# Replacements in a minibinder against an Actinomycetota CSD protein

The starting design was a helical minibinder of 86 residues that rested its first and fourth helices against the target, a cold-shock domain (CSD) containing protein from Actinomycetota. All structures and binding outcomes described here were predicted by a model, and none was measured in an experiment.

Target sequence: MPQGTVKWFDGGKGYGFISPEEGGGDLFVHFSGILGDDFKSLEEGESVSYEVSQGKRGPQAENVRRLSPPRPQQKPPAPRPPSRGPAPSASPDVPELLRMLAALRDANVLTPEEFRAKRDELVERL

Starting binder sequence: SYYLKEAAKEALYAIMNAFSQNSSAEVLKAKAERVIAALEELAEYDKIYERFKRKLEELIEELGSEKGKREMFNVLMVLEEVLENN

The predicted pose of the binder on its target:
């Protein structure tokens, strides 16, 4: 069964990469490929098992399962902030497009003025 | 512009696959340049593609670091969404 370590995963964007234990290239992982019913997210450095499938972006991980949390030991104190975002939908809608516009602004693809113009345009179409 | 969008998607998926192959910065640069060329043609129809083009041009110089690679991959993921739904 293939195993690896989470290289990085962005819970807000819902994707990341897994470094296979055997080496080679990294595997793309989307939150929809993570097993479980609750929060479909991964933590950097976490050990996982997975299946490899071929996606449009190249090989990717499916049926991803967490293998072992960090050491069976005391959990960090203090409550964690609740998960913020809902799972992305299978196809974009206006809320998803607004998230995309925010990502463009954060990546400096859009200026704040351009972001506001596009945001207003999307809302107006509703 | 249907054919231009399909050409852009083809170039996009080629570079995304190169990220999964842990390709060198030089390979990623060459594939990013093909995405940029496709975006230049699309920019004639929608100026948002000019913004993606300029951002990728900036990030090409950052492909020597894991931070730069991650930033470029994030931009490519957003570009994919725009191409699929715009």
């Amino acid at each position: 069964m293939p195993q690896g370590t989470v290289k990085w995963f962005d819970g807000g964007k819902g994707y990341g990469f897994i470094s296979p234990e055997e080496g080679g290239g990294d595997l793309f992982v989307h939150f929809s490929g993570i097993l479980g019913d609750d929060f479909k997210s991964l933590e950097e450095g976490e050990s996982v098992s997975y299946e490899v499938s071929q996606g449009k972006r190249g090989p990717q991980a499916e049926n991803v399962r967490r293998l072992s949390p960090p050491r069976p030991q005391q959990k960090p104190p203090a409550p964690r902030p609740p998960s913020r975002g809902p799972a992305p939908s299978a196809s974009p809608d206006v809320p998803e497009l607004l998230r995309m516009l925010a990502a463009l602004r954060d990546a400096n693809v859009l200026t704040p003025e351009e972001f506001r113009a596009k945001r207003d345009e999307l809302v107006e179409r509703l | 512009s249907y054919y231009l969008k399909e050409a852009a998607k083809e170039a996009l998926y080629a570079i995304m696959n190169a990220f999964s192959q842990n390709s060198s910065a030089e390979v990623l640069k060459a594939k990013a340049e093909r995405v940029i060329a496709a975006l230049e043609e699309l920019a004639e129809y929608d100026k948002i593609y000019e913004r993606f083009k300029r951002k990728l041009e900036e990030l090409i110089e950052e492909l020597g670091s894991e931070k730069g690679k991650r930033e470029m991959f994030n931009v490519l993921m957003v570009l994919e969404e725009v191409l699929e739904n715009n």

On binder helix 4, Phe73 lay against the target's aromatic Tyr15, Phe17 and Phe28, with binder Met77 alongside. Salt bridges flanked them, joining binder Glu66 to target Lys7, binder Arg70 to target Asp10, and binder Glu80 to target Lys56 and Arg57. From helix 1, Tyr13 and Met16 also leaned on target Arg57, while binder Ser20 and Asn22 hydrogen-bonded to target Asp26. This design was the first baseline, the best design so far, on which a mutant was built and against which it was judged.

## Met16Phe and Val82Tyr

The mutant carrying Met16Phe and Val82Tyr was more likely to bind, by the model. On helix 1, Phe16 kept the methionine's contact with target Arg57. On helix 4, Tyr82 reached target Met100, where valine had found no lasting partner, and binder Val78 settled against target Ala103. An aromatic ring can pair well with either arginine or methionine, so either replacement may have helped. Both entered the baseline.

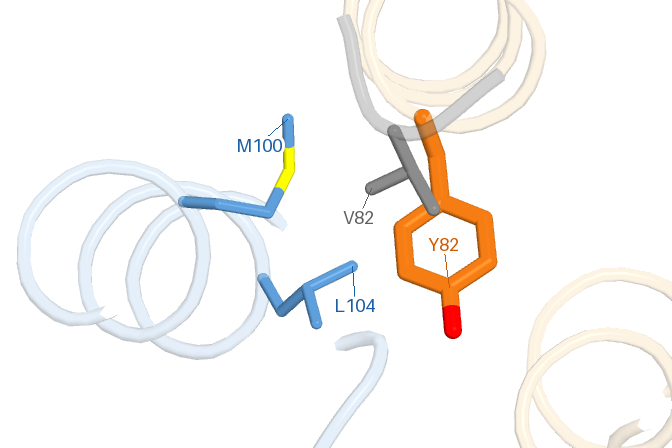
Val82Tyr near target Met100 and Leu104, with the old side chain in gray, the new one in orange and target residues in blue. These views use one predicted model apiece and draw its polar contacts as dashes; the text follows the consensus of the predictions, so the two can differ.

## Arg70Trp and Asn74Tyr

Arg70Trp with Asn74Tyr made predicted binding far less likely, and both were dropped. On helix 4, Arg70 had lain against target Trp8 while pairing with Asp10, and binder Asn74 had touched target Lys13 and hydrogen-bonded to Tyr15. The mutant could not be placed reliably, perhaps because the bulky rings could not reproduce those polar contacts.

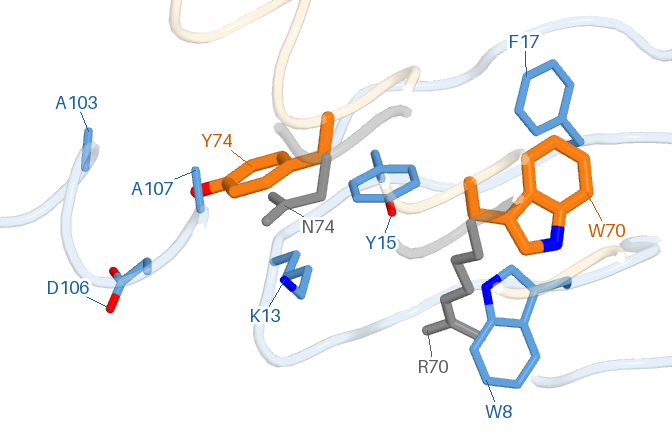
Arg70Trp and Asn74Tyr with target residues including Trp8, Lys13 and Tyr15.

## Phe19Ile and Arg51Lys

The model rated the Phe19Ile and Arg51Lys mutant more likely to bind, and it became the baseline. On helix 3, Lys51 preserved the salt bridge to target Glu114 and lay against Leu110 instead of Val109. On helix 1, Phe19 had grazed target Phe17 and Asp26, whereas Ile19 grazed only Phe17. Binder Ser20 gained a hydrogen bond to the backbone of target Asp26, and binder Val78 reached target Leu104. The smaller side chains may have allowed a closer fit, though their effects were not separated.

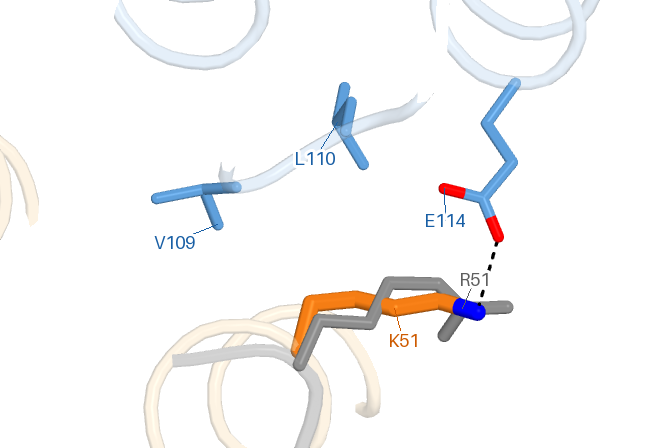
Arg51Lys beside target Val109, Leu110 and Glu114.

## Phe16Asn and Ile48His

With Phe16Asn and Ile48His, modelled binding became far less likely, and the baseline stood. Phe16 had rested on target Arg57, and Ile48 of helix 3 on target Leu104. No dependable complex emerged, plausibly because both nonpolar side chains had become polar.

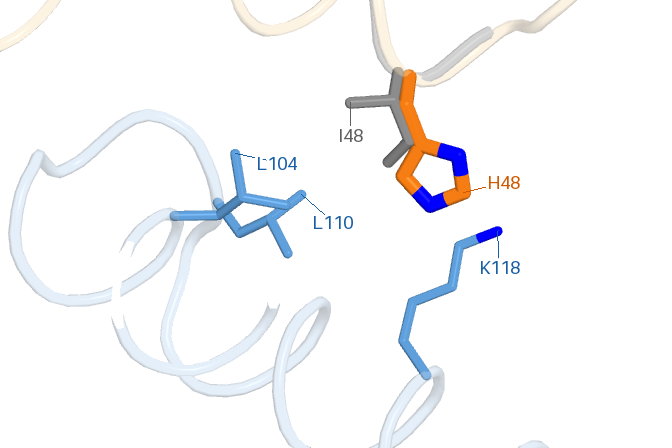
Ile48His, laid onto the baseline's pose, near target Leu104, Leu110 and Lys118.

## Phe52Val and Glu81Leu

Phe52Val and Glu81Leu left the design less likely to bind in the prediction, and neither was kept. Phe52 on helix 3 had packed against target Leu104 and Val109, which the shorter valine hardly reached. Glu81 on helix 4 had formed a salt bridge with target Arg99 and leaned on Met100, while leucine lost the bridge and only brushed Met100. New contacts from binder Lys55 to target Val109 and binder Asn85 to target Met100 apparently did not compensate.

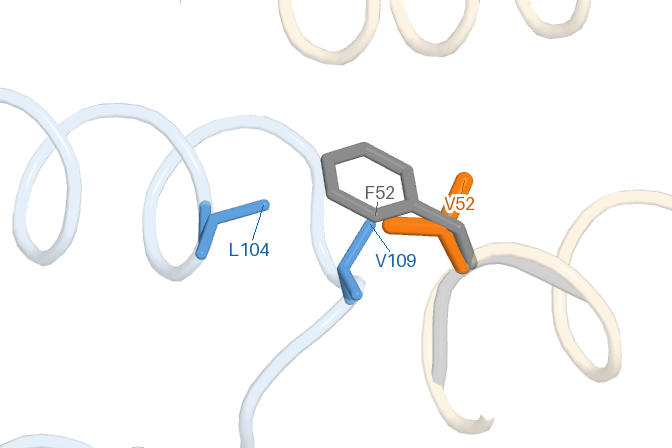
Phe52Val opposite target Leu104 and Val109.

## Arg70Met and Glu81Gln

The Arg70Met and Glu81Gln mutant was computed to be far less likely to bind and was set aside. Both replacements kept a long side chain but removed the charge that had paired it with target Asp10 or Arg99, respectively. The binder's placement became uncertain, suggesting that length alone was not enough at one or both positions.

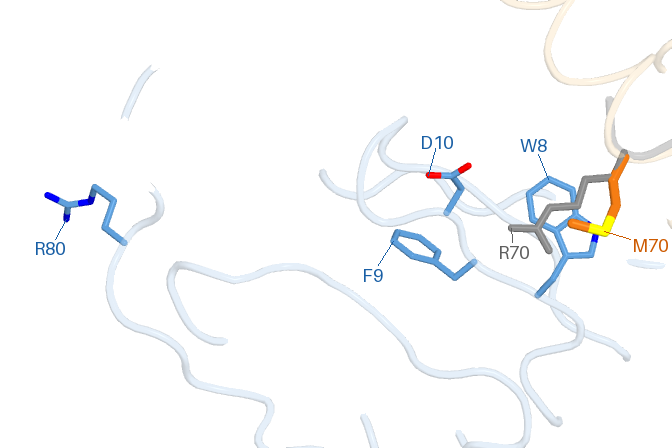
Arg70Met with target Trp8, Phe9, Asp10 and Arg80.

## Tyr13Asp and Phe73Ile

Combining Tyr13Asp with Phe73Ile made binding far less likely, by the model, so the baseline held. Tyr13 had lain along target Lys56 and Arg57, and binder Phe73 among target Trp8, Tyr15, Phe17 and Phe28. Aspartate offered a complementary charge but little packing surface. Without a trustworthy structure, the loss could not be assigned to either missing ring.

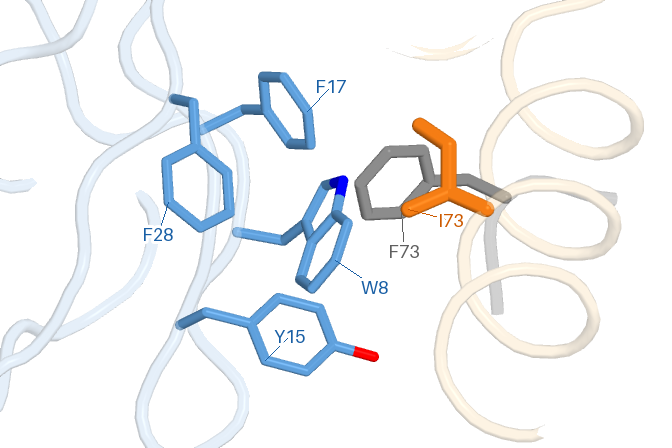
Phe73Ile among target Trp8, Tyr15, Phe17 and Phe28.

## Lys51Tyr and Lys55Arg

After Lys51Tyr and Lys55Arg, both on helix 3, predicted binding was about as likely as before. Tyr51 covered target Val109, Leu110 and Glu114 but gave up the salt bridge to Glu114, which binder Arg54 took over. Arg55 kept the lysine's contact with target Asn108, touched Val109 and hydrogen-bonded to the Ala107 backbone. Binder Glu81, however, came near the like-charged target Glu96. Gains and losses may have cancelled, and neither replacement was carried forward.

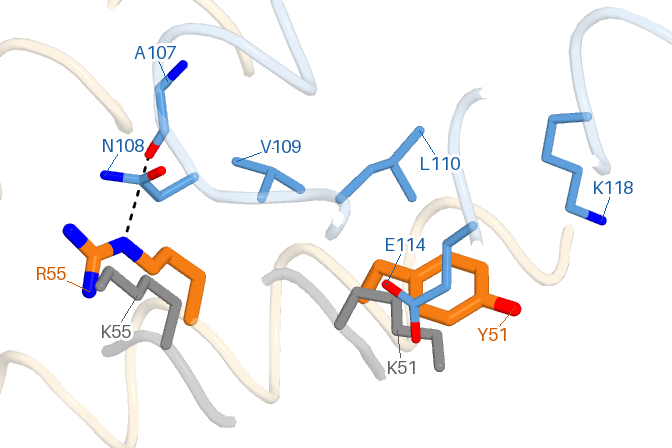
Lys51Tyr and Lys55Arg with target Ala107 through Leu110, Glu114 and Lys118.

## Arg70Gly and Glu71Asp

The model judged Arg70Gly with Glu71Asp far less likely to bind, and the pair was discarded. No reliable arrangement was found. Glu71 had only skimmed target Asn108, so the likelier cause was glycine, which removed the side chain serving target Trp8 and Asp10 and also tends to destabilize helices.

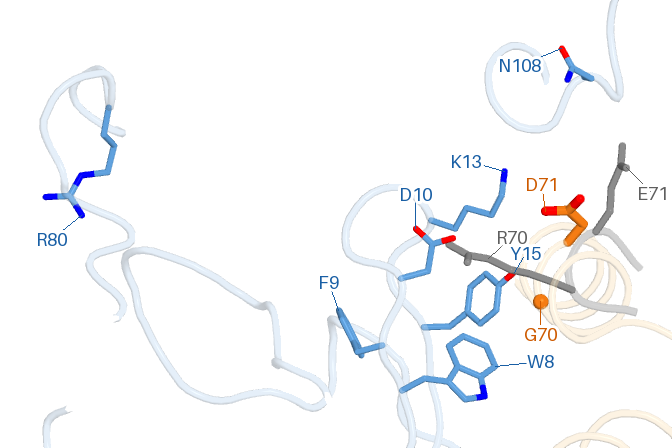
Arg70Gly and Glu71Asp with target residues including Trp8, Asp10 and Asn108.

## Lys55Leu and Asn74Leu

Lys55Leu and Asn74Leu gave a mutant far less likely to bind in the model, leaving the baseline unchanged. Lys55 had touched target Asn108, and binder Asn74 had fitted against target Lys13 and Tyr15. Leucine could not supply the hydrogen bond to Tyr15, a possible cause, but the complex was too uncertain to confirm it.

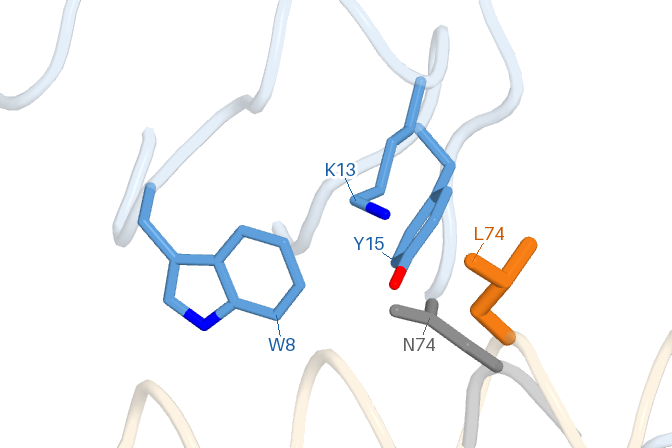
Asn74Leu near target Trp8, Lys13 and Tyr15.

## Arg70Glu and Glu81Leu

Predicted binding was far less likely with Arg70Glu and Glu81Leu, and neither was retained. The salt bridges to target Asp10 and Arg99 could no longer form, and the binder had no convincing placement. Glu81Leu had earlier allowed a defined complex alongside Phe52Val, so suspicion fell mainly on Glu70, which would repel target Asp10.

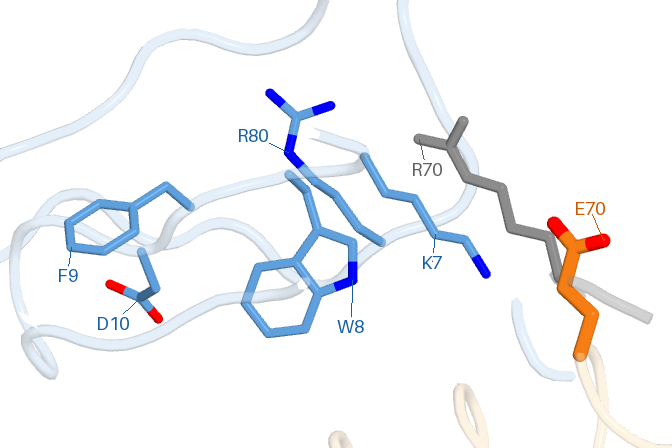
Arg70Glu with target Lys7, Trp8, Phe9, Asp10 and Arg80.

## Asn74Tyr and Val78Thr

Asn74Tyr with Val78Thr came out far less likely to bind, by the model, and was not adopted. Tyr74 still touched target Lys13 and Tyr15 and reached Ala107, but the hydrogen bond to Tyr15 was gone. The more polar Thr78 kept target Ala103 and lost Leu104, while binder Phe73 came away from target Trp8. Added bulk, the missing bond or a hydroxyl on a nonpolar surface could each have contributed.

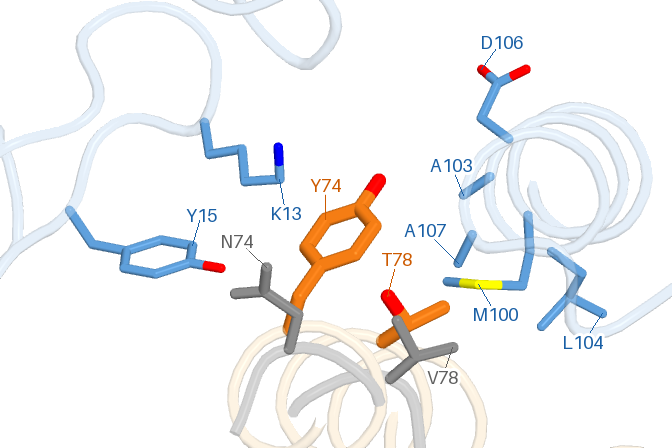
Asn74Tyr and Val78Thr with target residues including Lys13, Tyr15, Ala103, Leu104 and Ala107.

## Glu80Lys and Asn85Tyr

Glu80Lys and Asn85Tyr, late in helix 4, made modelled binding far less likely and were dropped. Glu80 had paired with target Lys56 and Arg57, whereas binder Asn85 had scarcely met target Met100. The mutant's position was unresolved, but a lysine facing those positive residues seemed the more probable cause.

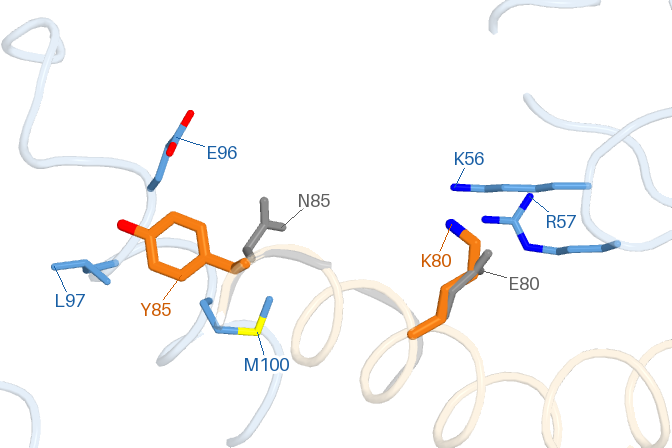
Glu80Lys and Asn85Tyr, laid onto the baseline's pose, with target Lys56, Arg57, Glu96, Leu97 and Met100.

## Asn22His and Phe73Val

With Asn22His and Phe73Val, the design was predicted to be more likely to bind, and both joined the baseline. In the loop after helix 1, His22 kept the hydrogen bond to target Asp26, lost the one to Lys7, and packed against Gly25 and Asp26. Val73 still met target Trp8, Tyr15 and Phe17 but released Phe28, which binder Phe16 picked up. Binder Asn17 and Ile19 also settled onto target Gly58 and Phe17, respectively. Valine may have made room for helix 1, although neither replacement was tested alone.

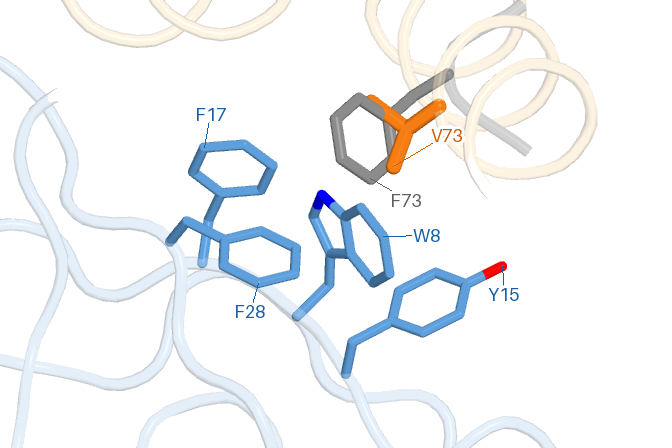
Phe73Val among target Trp8, Tyr15, Phe17 and Phe28.

## Tyr13Gln and Ile48Tyr

The Tyr13Gln and Ile48Tyr mutant was far less likely to bind, by the model, and the baseline stayed. Glutamine removed the ring lying along target Lys56 and Arg57, and tyrosine may have been too large for the isoleucine's place on target Leu104. No credible structure was available to distinguish these explanations.

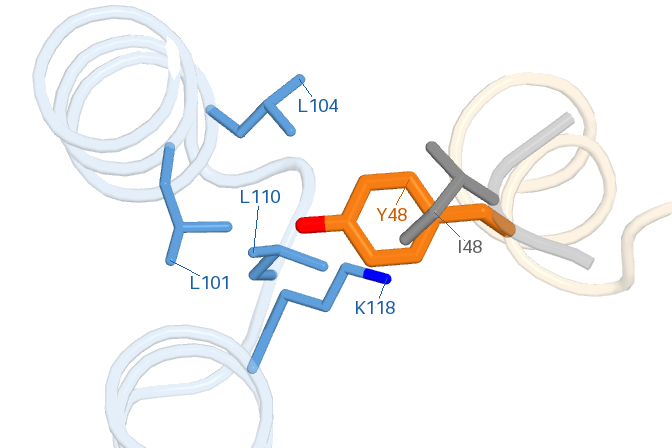
Ile48Tyr near target Leu101, Leu104, Leu110 and Lys118.

## Phe52Tyr and Lys55Arg

Phe52Tyr and Lys55Arg left the computed likelihood of binding essentially unchanged and were not kept. Tyr52 covered target Leu104 and Val109 as phenylalanine had, suggesting that the ring was what counted. Arg55 held target Asn108 but lost Val109, and binder Asn17 left target Gly58, at no evident cost.

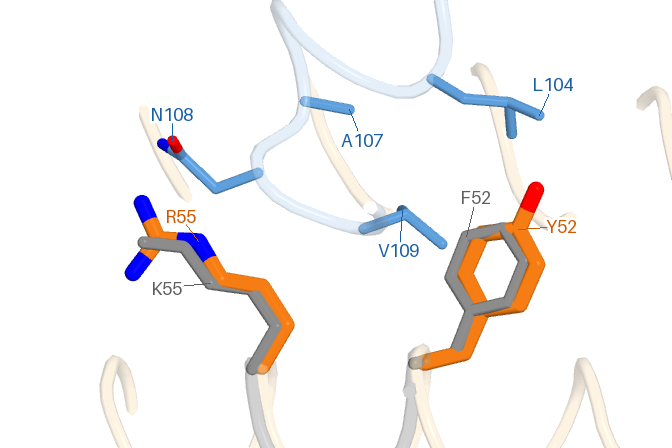
Phe52Tyr and Lys55Arg with target Leu104, Ala107, Asn108 and Val109.

## Arg70Thr and Met77Phe

For Arg70Thr with Met77Phe, the model found binding far less likely, and both were rejected. The binder could not be positioned with confidence. Threonine lacked the reach and charge that had suited target Trp8 and Asp10, and a rigid ring may have fitted poorly where flexible Met77 had lain among target Tyr15, Phe28 and Arg57.

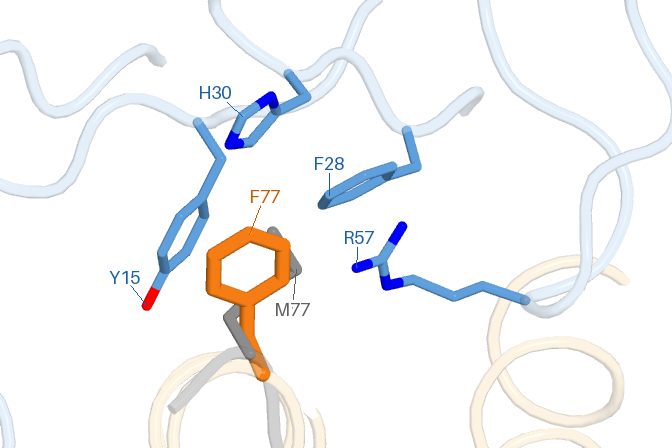
Met77Phe with target Tyr15, Phe28, His30 and Arg57.

## The final design and what the predictions favored

The best design carried Met16Phe, Phe19Ile, Asn22His, Arg51Lys, Phe73Val and Val82Tyr. By the model, it was far more likely to bind than the starting design, and its interface was predicted with confidence.

Final binder sequence: SYYLKEAAKEALYAIFNAISQHSSAEVLKAKAERVIAALEELAEYDKIYEKFKRKLEELIEELGSEKGKREMVNVLMVLEEYLENN

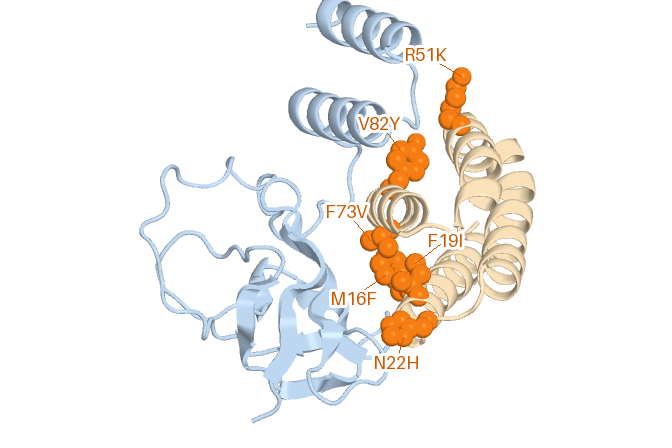
The whole final complex, with the target in pale blue, the binder in pale orange and side chains that differ from the start as orange spheres.

Because replacements came in pairs, preferences at single positions remained inferences. On the target's aromatic face, the predictions favored nonpolar binder residues: Val73 and Met77 from helix 4, joined by Phe16 and Ile19 from helix 1. Around them, they favored matched partners, with binder Arg70 at target Trp8 and Asp10, binder Asn74 at target Tyr15, and binder Tyr13 and Glu80 at target Lys56 and Arg57. Binder Ser20 and His22 held target Asp26, and binder Glu66, never varied, paired with target Lys7.

On the target's second patch, from Met100 to Glu114, the predictions favored hydrophobic cover from binder Ile48, Val78, Tyr82 and a ring at position 52, together with a positive side chain near target Glu114.

They disfavored every mutant that replaced binder Arg70, Asn74 or Tyr13. They also went against pairs that reversed the charge of binder Glu80, neutralized Glu81, shrank Phe52, enlarged Met77, or put more polar side chains at binder positions 16, 48 or 78.